User: A tryptophan stands among the aromatic side chains at a helical site on a Streptomyces siderophore-interacting protein. How do mutations in a 91-residue minibinder affect its fit there?

Target: MSTDDAFAEAYRAHYWAVSRFVARRLDGQAHEVEEVVAEVFSTAWRRRAELPETPLPWLYGVARNCLANTVRGLGRYRRLLHRLGNHEAARRDLTVQSPDAERPGSWVHEALARLSPADQEVLRLTAWEELGIDELAVALGCGRSAAAMRLHRARGRLRTQIERMRQKGTTRPEAPPRSESPPPRSDAPPPRAPSPGPTRLSPHPVPTRAGGRRHV

Starting binder: MSLAEEYREIAREAEGQDPEEFLLRRVRRGRGNPALRLLFISEALPQPDPRERVRIDRRVFERLRRAGEVDEDTYRLFEAIIRVLEREVRR

Computed backbone of the complex, before any changes:
Amino acid sequence: MSTDDAFAEAYRAHYWAVSRFVARRLDGQAHEVEEVVAEVFSTAWRRRAELPETPLPWLYGVARNCLANTVRGLGRYRRLLHRLGNHEAARRDLTVQSPDAERPGSWVHEALARLSPADQEVLRLTAWEELGIDELAVALGCGRSAAAMRLHRARGRLRTQIERMRQKGTTRPEAPPRSESPPPRSDAPPPRAPSPGPTRLSPHPVPTRAGGRRHV
Amino acid sequence: MSLAEEYREIAREAEGQDPEEFLLRRVRRGRGNPALRLLFISEALPQPDPRERVRIDRRVFERLRRAGEVDEDTYRLFEAIIRVLEREVRR
């Protein structure tokens, strides 16, 4: 199979997964998803000689790089709007604020948001994209041992943040790390994965591999 | 905004317009690879016949190419993908 053909097969097989990945990480800019997904696959096309037999974790790595530039630009834009007094645009509802004590996972989402972007991403890759350690290593562009260590540390830092929030006189710890239905991803903007298939990018109702969320 | 909401927005924008002309204008309006953007926007449009969707995509792309808006590498990219899509709609 030619590298052109291998790319086209990977595009067809993983278009929706990559699109969901990108959409989950962008905040409220509809044309941004279109443009970022196009950039991801344009980059993957240029690098198609590097396409592995199992392309999806590698494509997530490409998407992470494309998103880093986009998110950095959005962060600068949001900070500018905030200084101009335009708080609504800069502060899209990223976290649950009020009755997190009434909803088992709301404070987990808030704690996640306080971690470094790198820690958040490692946790999302394992919870939302449900990557195992080898796949995580590919997506992060690092060795397996480094990926495992990053995940272990990110989980520990999340636990520490949750404990800090509880000690500030809010509520007692509601659940240990196995919270029954954290938005099965522990983090994220509400997952809006579109349906799989040729017609729309609606949320995948069930799982194939992408829906094979281990702990859900 | 969810991906589904984005797709509904594109579909709403396209209501009452010829799909081919809408796609052409929408692709020209944005930045990035025109082949990949065409295919993304096209997936959002309601099209009862998937074979017609692929035909429209090919016509729009050829119009972009004839206008000099597509380089050779982008043409190869589009051809690789569209052949897979054409194969699928024959089933």

Advisor: Every structure and outcome here is a prediction, and none rests on a measurement.

User: How does a variant with E to A at position 43 and I to F at position 81 fare against the start?

Advisor: Far worse, by prediction. Binder E43 originally rests against target W16, and binder I81 against target F7 and Y11. The variant cannot be placed reliably. Phenylalanine may crowd those rings, but either mutation could be responsible.

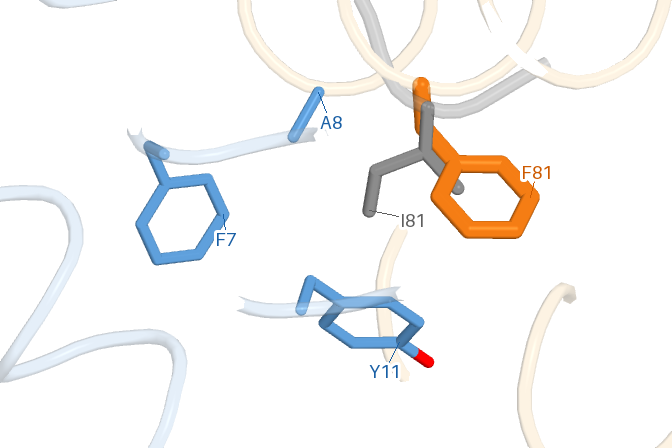
I to F at position 81 near target F7 and Y11, with the old side chain gray, the new orange and target residues blue. Here and below, any dashes link polar atoms that lie close in one sampled model; a bond that most other predictions lack is treated as absent in the text.

User: Is L to W at position 3, with R to Y at position 87, an upgrade or a downgrade?

Advisor: A large predicted downgrade. In the start, binder L3 lies against target S19 and A23, and binder R87 pairs with target E9. With both replaced, no dependable binding mode emerges.

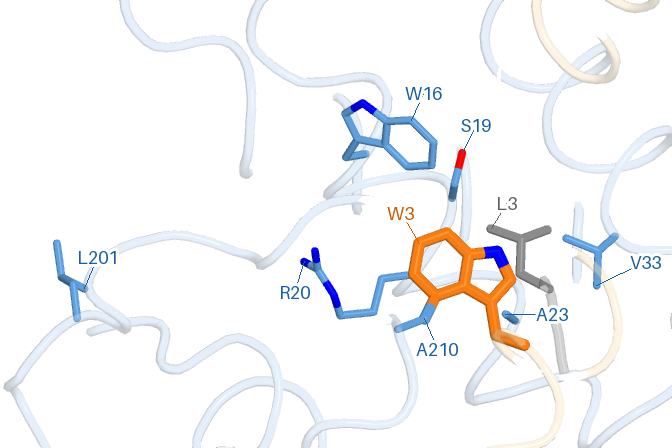
L to W at position 3, near target W16, S19 and A23.

User: Is the target bound less tightly after L to F at position 3 and Y to V at position 7?

Advisor: No, about as tightly in the model, so the start stays. Binder F3 meets target W16, S19 and V33, perhaps offsetting the loss of binder Y7's hydrogen bond to target Y15.

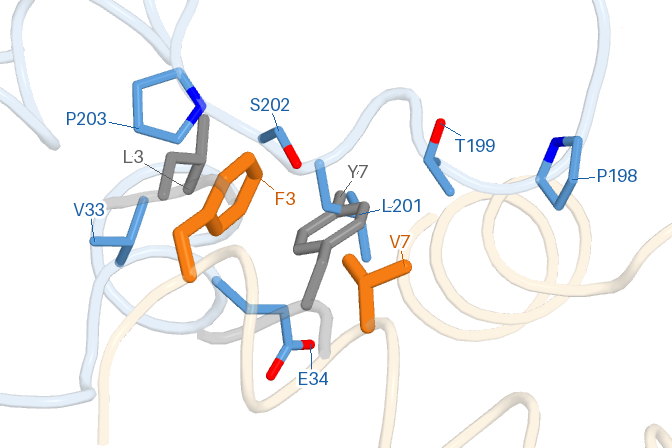
L to F at position 3 and Y to V at position 7, near target V33 and E34.

User: How does L to R at position 36 alter the interaction?

Advisor: The predicted interaction is greatly diminished. Binder L36 nestles among target Y11, A38, F41 and S42, whereas the variant finds no convincing placement. This largely nonpolar patch probably cannot accommodate a charge.

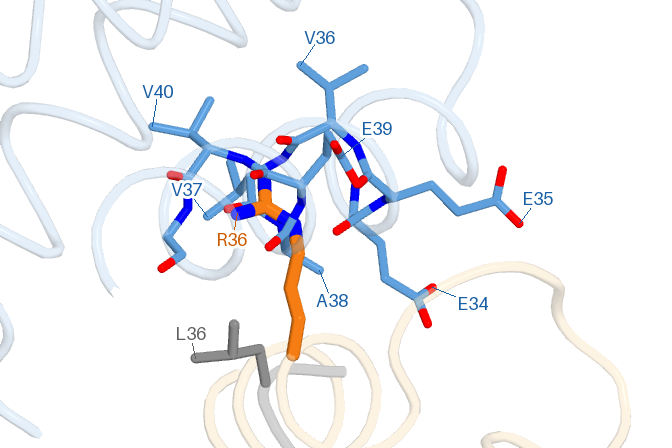
L to R at position 36, overlaid on the earlier pose near target A38 and F41.

User: What does L to W at position 3 alone do to affinity?

Advisor: Predicted affinity decreases. The side chain trades target S19 and A23 for W16 and H204, the binder shifts, and its Y7 loses the hydrogen bond to target Y15. Tryptophan may be too bulky here.

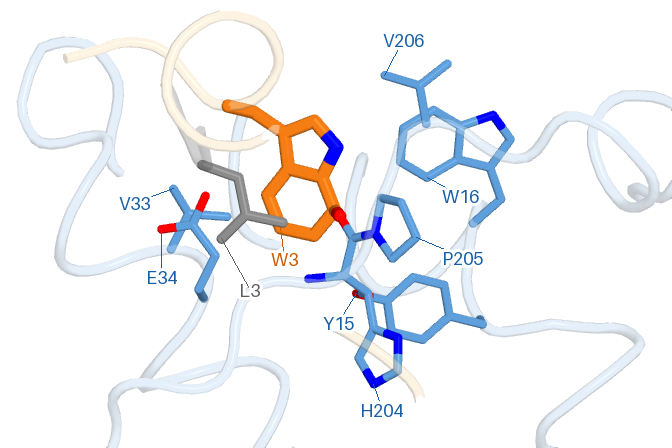
L to W at position 3, near target Y15, W16 and H204.

User: How does L to F at position 3 fare with R to P at position 37?

Advisor: It is predicted to fare far worse, with no reliable arrangement on the target. Proline cannot keep binder R37's salt bridge to target E34 and may disrupt the third helix. That makes it the likelier culprit, though it is not isolated.

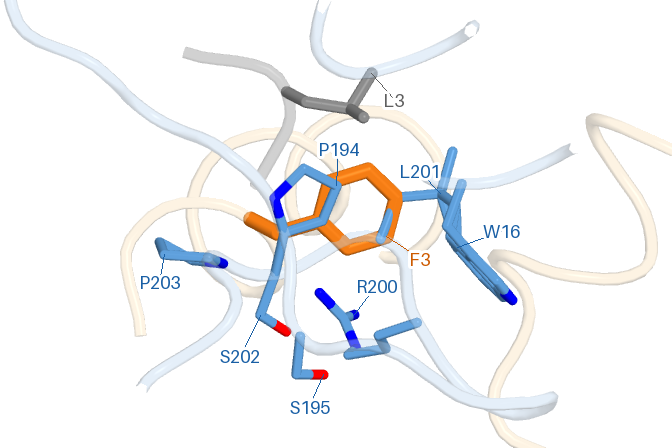
L to F at position 3, overlaid on the earlier pose near target W16.

User: Is E to D at position 88 an upgrade or a downgrade?

Advisor: A predicted upgrade, making this the best design so far. Both acids, on the binder's fifth helix, touch target R12 and form a salt bridge with it. The contacts do not explain the gain, though a shorter side chain may lose less freedom on pairing.

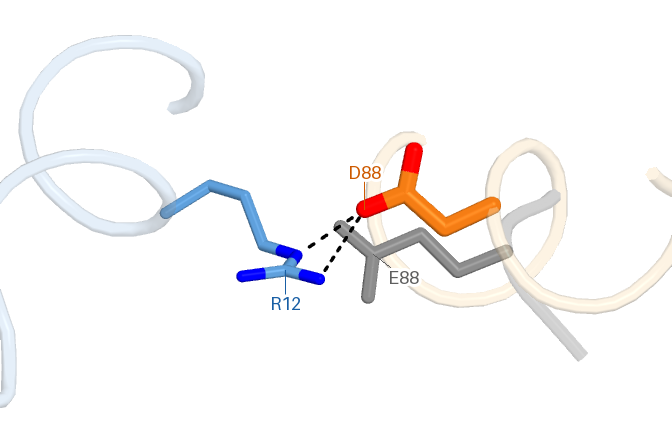
E to D at position 88, beside target R12.

User: With binder D88 kept, does R to Y at position 87 loosen binding?

Advisor: Yes, weaker binding is expected. Binder R87 forms a salt bridge with target E9, while uncharged tyrosine finds no lasting partner. Arginine stays.

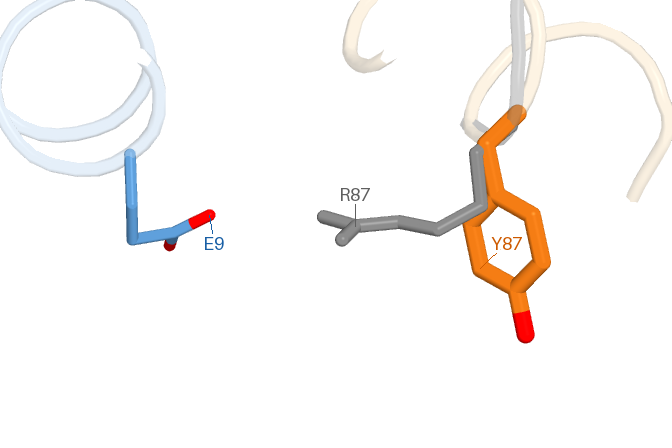
R to Y at position 87, beside target E9.

User: How does R to L at position 76 change the interaction?

Advisor: The modelled interaction is diminished. Leucine still leans on target W45 and removes a positive charge near target R48, but the salt bridge to target D4 goes and the binder moves. That loss apparently outweighs any relief from repulsion.

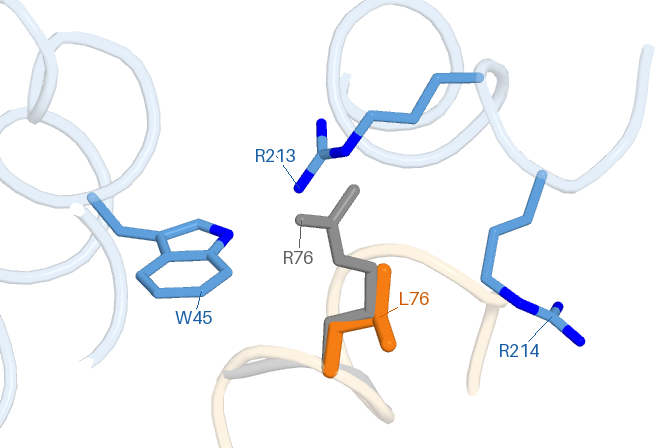
R to L at position 76 near target W45, with the old binder overlaid on the new pose.

User: What is the effect on affinity of P to L at position 48?

Advisor: Computed affinity increases, and the mutation is carried forward. Neither residue in this binder loop keeps contact with the target, so contacts offer no explanation. The binder does shift, perhaps because removing proline frees the backbone.

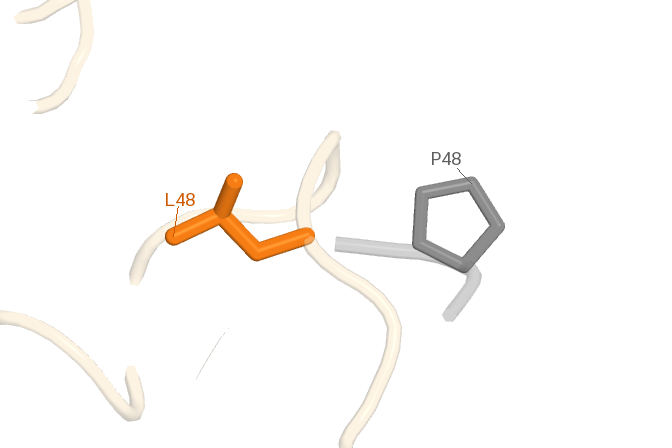
P to L at position 48, with the old binder overlaid on the new pose and no target residue nearby.

User: How does L to M at position 85 fare against the best design so far?

Advisor: Worse, in the prediction. Binder L85 has no regular partner, while methionine reaches target Y11 and R12, and the repositioned binder pairs its R83 with target D5. These added contacts leave the decline unexplained.

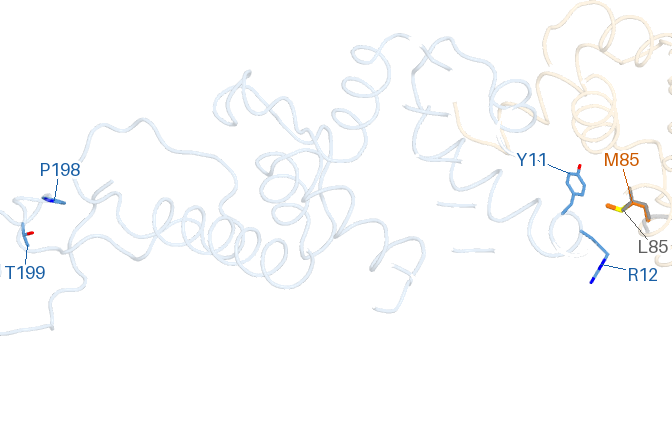
L to M at position 85, near target Y11 and R12.

User: Is N to E at position 33, with D to E at position 73, a step up or down?

Advisor: Neither; it is a predicted sideways move and is not kept. Binder N33 grazes target S42, and binder D73 hydrogen-bonds to target W45. The variant docks differently, with its E33 and E73 forming salt bridges to target R155 and R159 respectively. A similar outcome can thus conceal a different interface.

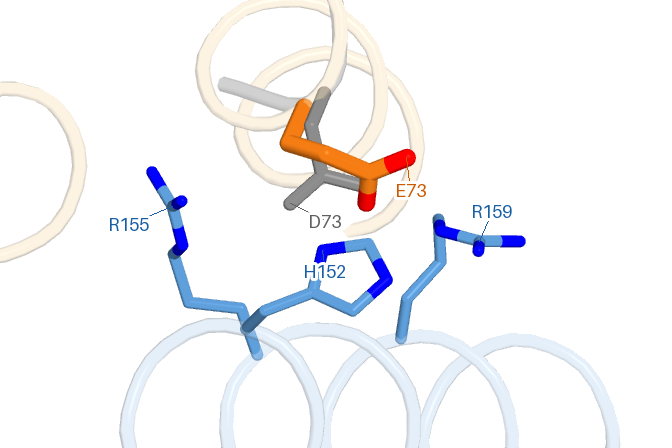
D to E at position 73 near target R155 and R159, with the old binder overlaid on the new pose.

User: Is the target held less tightly after S to T at position 2 and E to V at position 6?

Advisor: No, more tightly by prediction, and both are kept. Binder V6 covers target A30 and V33, where glutamate meets only V33, and binder T2 now brushes target A23. The binder resettles, its M1 making backbone hydrogen bonds with target A23, R24 and L26. Valine plausibly suits this nonpolar spot, but neither mutation can take sole credit.

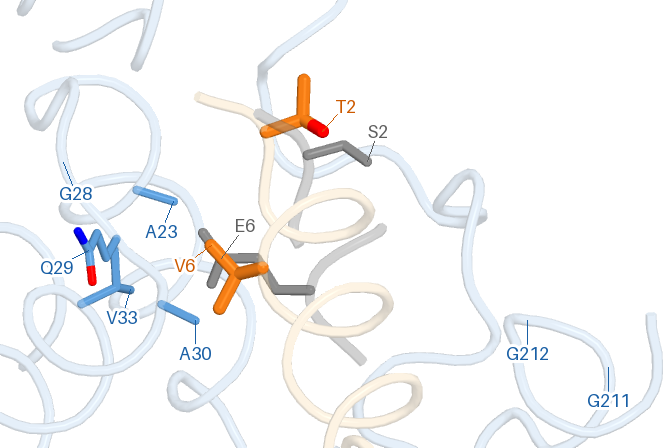
S to T at position 2 and E to V at position 6, near target A23, A30 and V33.

User: How does L to Y at position 85 affect the interaction?

Advisor: The predicted interaction is essentially unaltered, so leucine stays. Tyrosine adds contact with target Y11 and R12, but binder D73 and D88 lose their packing against target W45 and R12 respectively. Gains and losses may cancel.

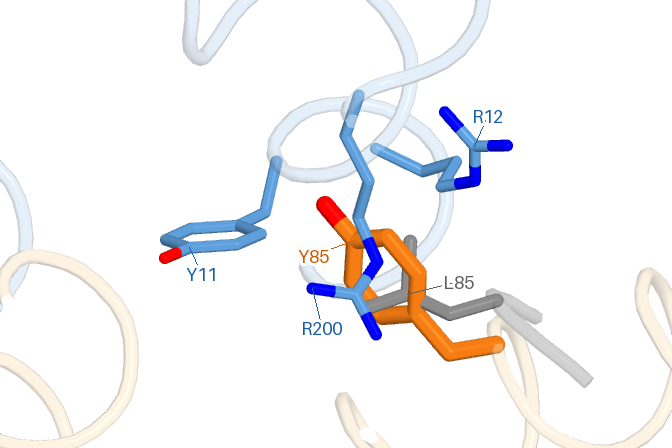
L to Y at position 85, near target Y11 and R12.

User: What do E to D at position 9 and L to M at position 77 do to affinity?

Advisor: Nothing discernible in the model, and neither is kept. The shorter binder D9 loses a hydrogen bond to the backbone of target A30. Binder M77, nonpolar like leucine, preserves the contacts with target F7 and W45.

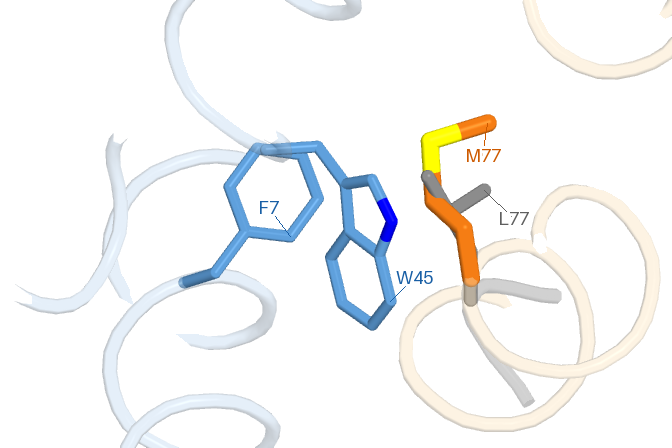
L to M at position 77, beside target F7 and W45.

User: How does L to I at position 36 fare with D to H at position 88?

Advisor: About equally, by prediction, so neither is adopted. Binder I36 retains target Y11, A38 and F41 but loses S42. Binder H88 replaces the salt bridge to target R12 with a hydrogen bond, which may be an adequate substitute.

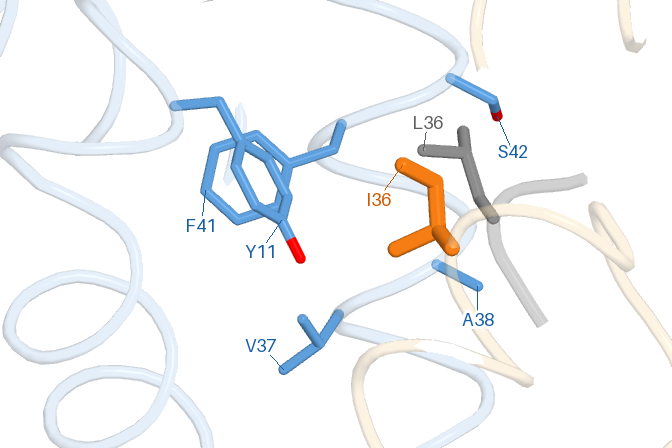
L to I at position 36, among target Y11, A38, F41 and S42.

User: Is E to A at position 43, with D to E at position 88, an upgrade or a downgrade?

Advisor: Neither is predicted, and the best design so far stands. Binder position 43 only skims target Y15 either way, and binder E88 keeps the salt bridge to target R12. Aspartate's earlier advantage does not show in this pairing, and the contacts do not say why.

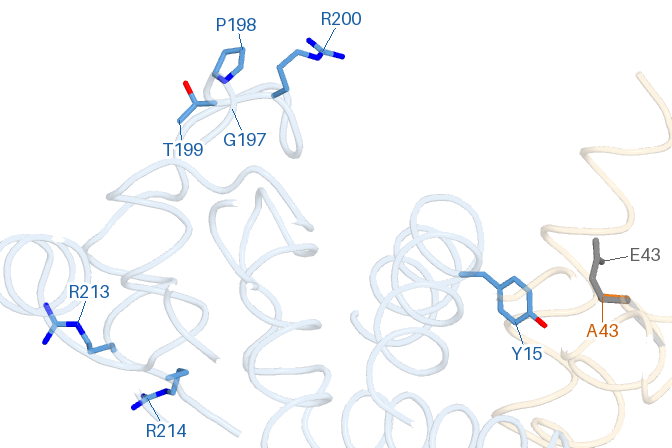
E to A at position 43, near target Y15, R213 and R214.

User: Does L to R at position 85 loosen binding?

Advisor: No, expected binding is about as tight, and leucine remains. The binder shifts, but its R85 only grazes target Y11. Like the leucine it replaces, it probably sits too near the edge to contribute much.

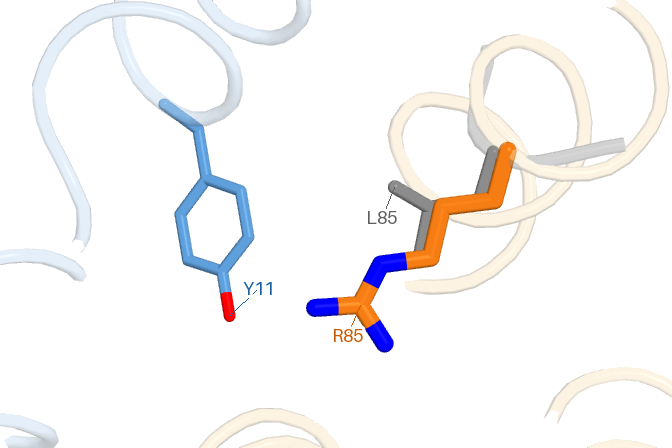
L to R at position 85 near target Y11, with the old binder overlaid on the new pose.

User: Which design is best overall, and what does this target want?

Advisor: The best carries S to T at position 2, E to V at position 6, P to L at position 48 and E to D at position 88. It is predicted to bind far better than the start, with a confidently modelled interface.

Final binder: MTLAEVYREIAREAEGQDPEEFLLRRVRRGRGNPALRLLFISEALPQLDPRERVRIDRRVFERLRRAGEVDEDTYRLFEAIIRVLERDVRR

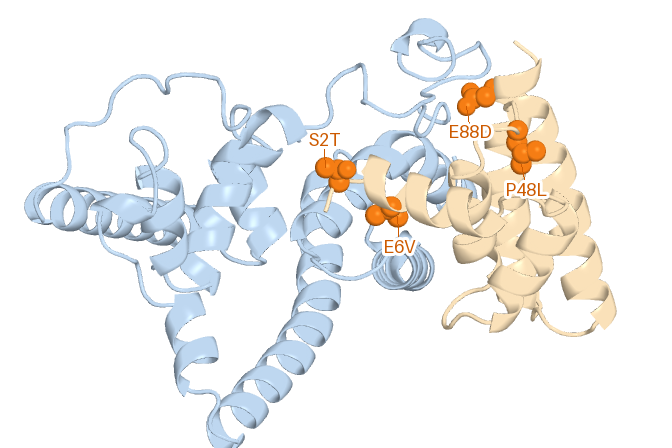
The final complex, with the target pale blue, the binder pale orange and side chains that differ from the start as orange spheres.

The predictions favor a nonpolar center. Binder L36 sits among target Y11, A38 and F41, binder F40 against target Y15, V33 and V37, and binder L77 and I81 along the patch formed by target F7, Y11 and W45. On the binder's first helix, they favor leucine at position 3 and valine at position 6, the latter seen only alongside T2. Away from the interface, leucine is preferred to proline at position 48.

Around that center, they favor matched polar groups: binder R26 and R37 facing target E34, binder D88 facing target R12, and hydrogen bonds from binder Y7 and D73 to target Y15 and W45. Arginine beats the alternatives tried at binder positions 76 and 87, although their salt bridges do not appear in the final model.

They disfavor arginine at binder position 36, tryptophan at 3 and methionine at 85. Proline at 37 and phenylalanine at 81 are also suspect, though seen only in paired mutations. Extra contacts alone are not enough, since every replacement at position 85 reaches the target and none improves predicted binding.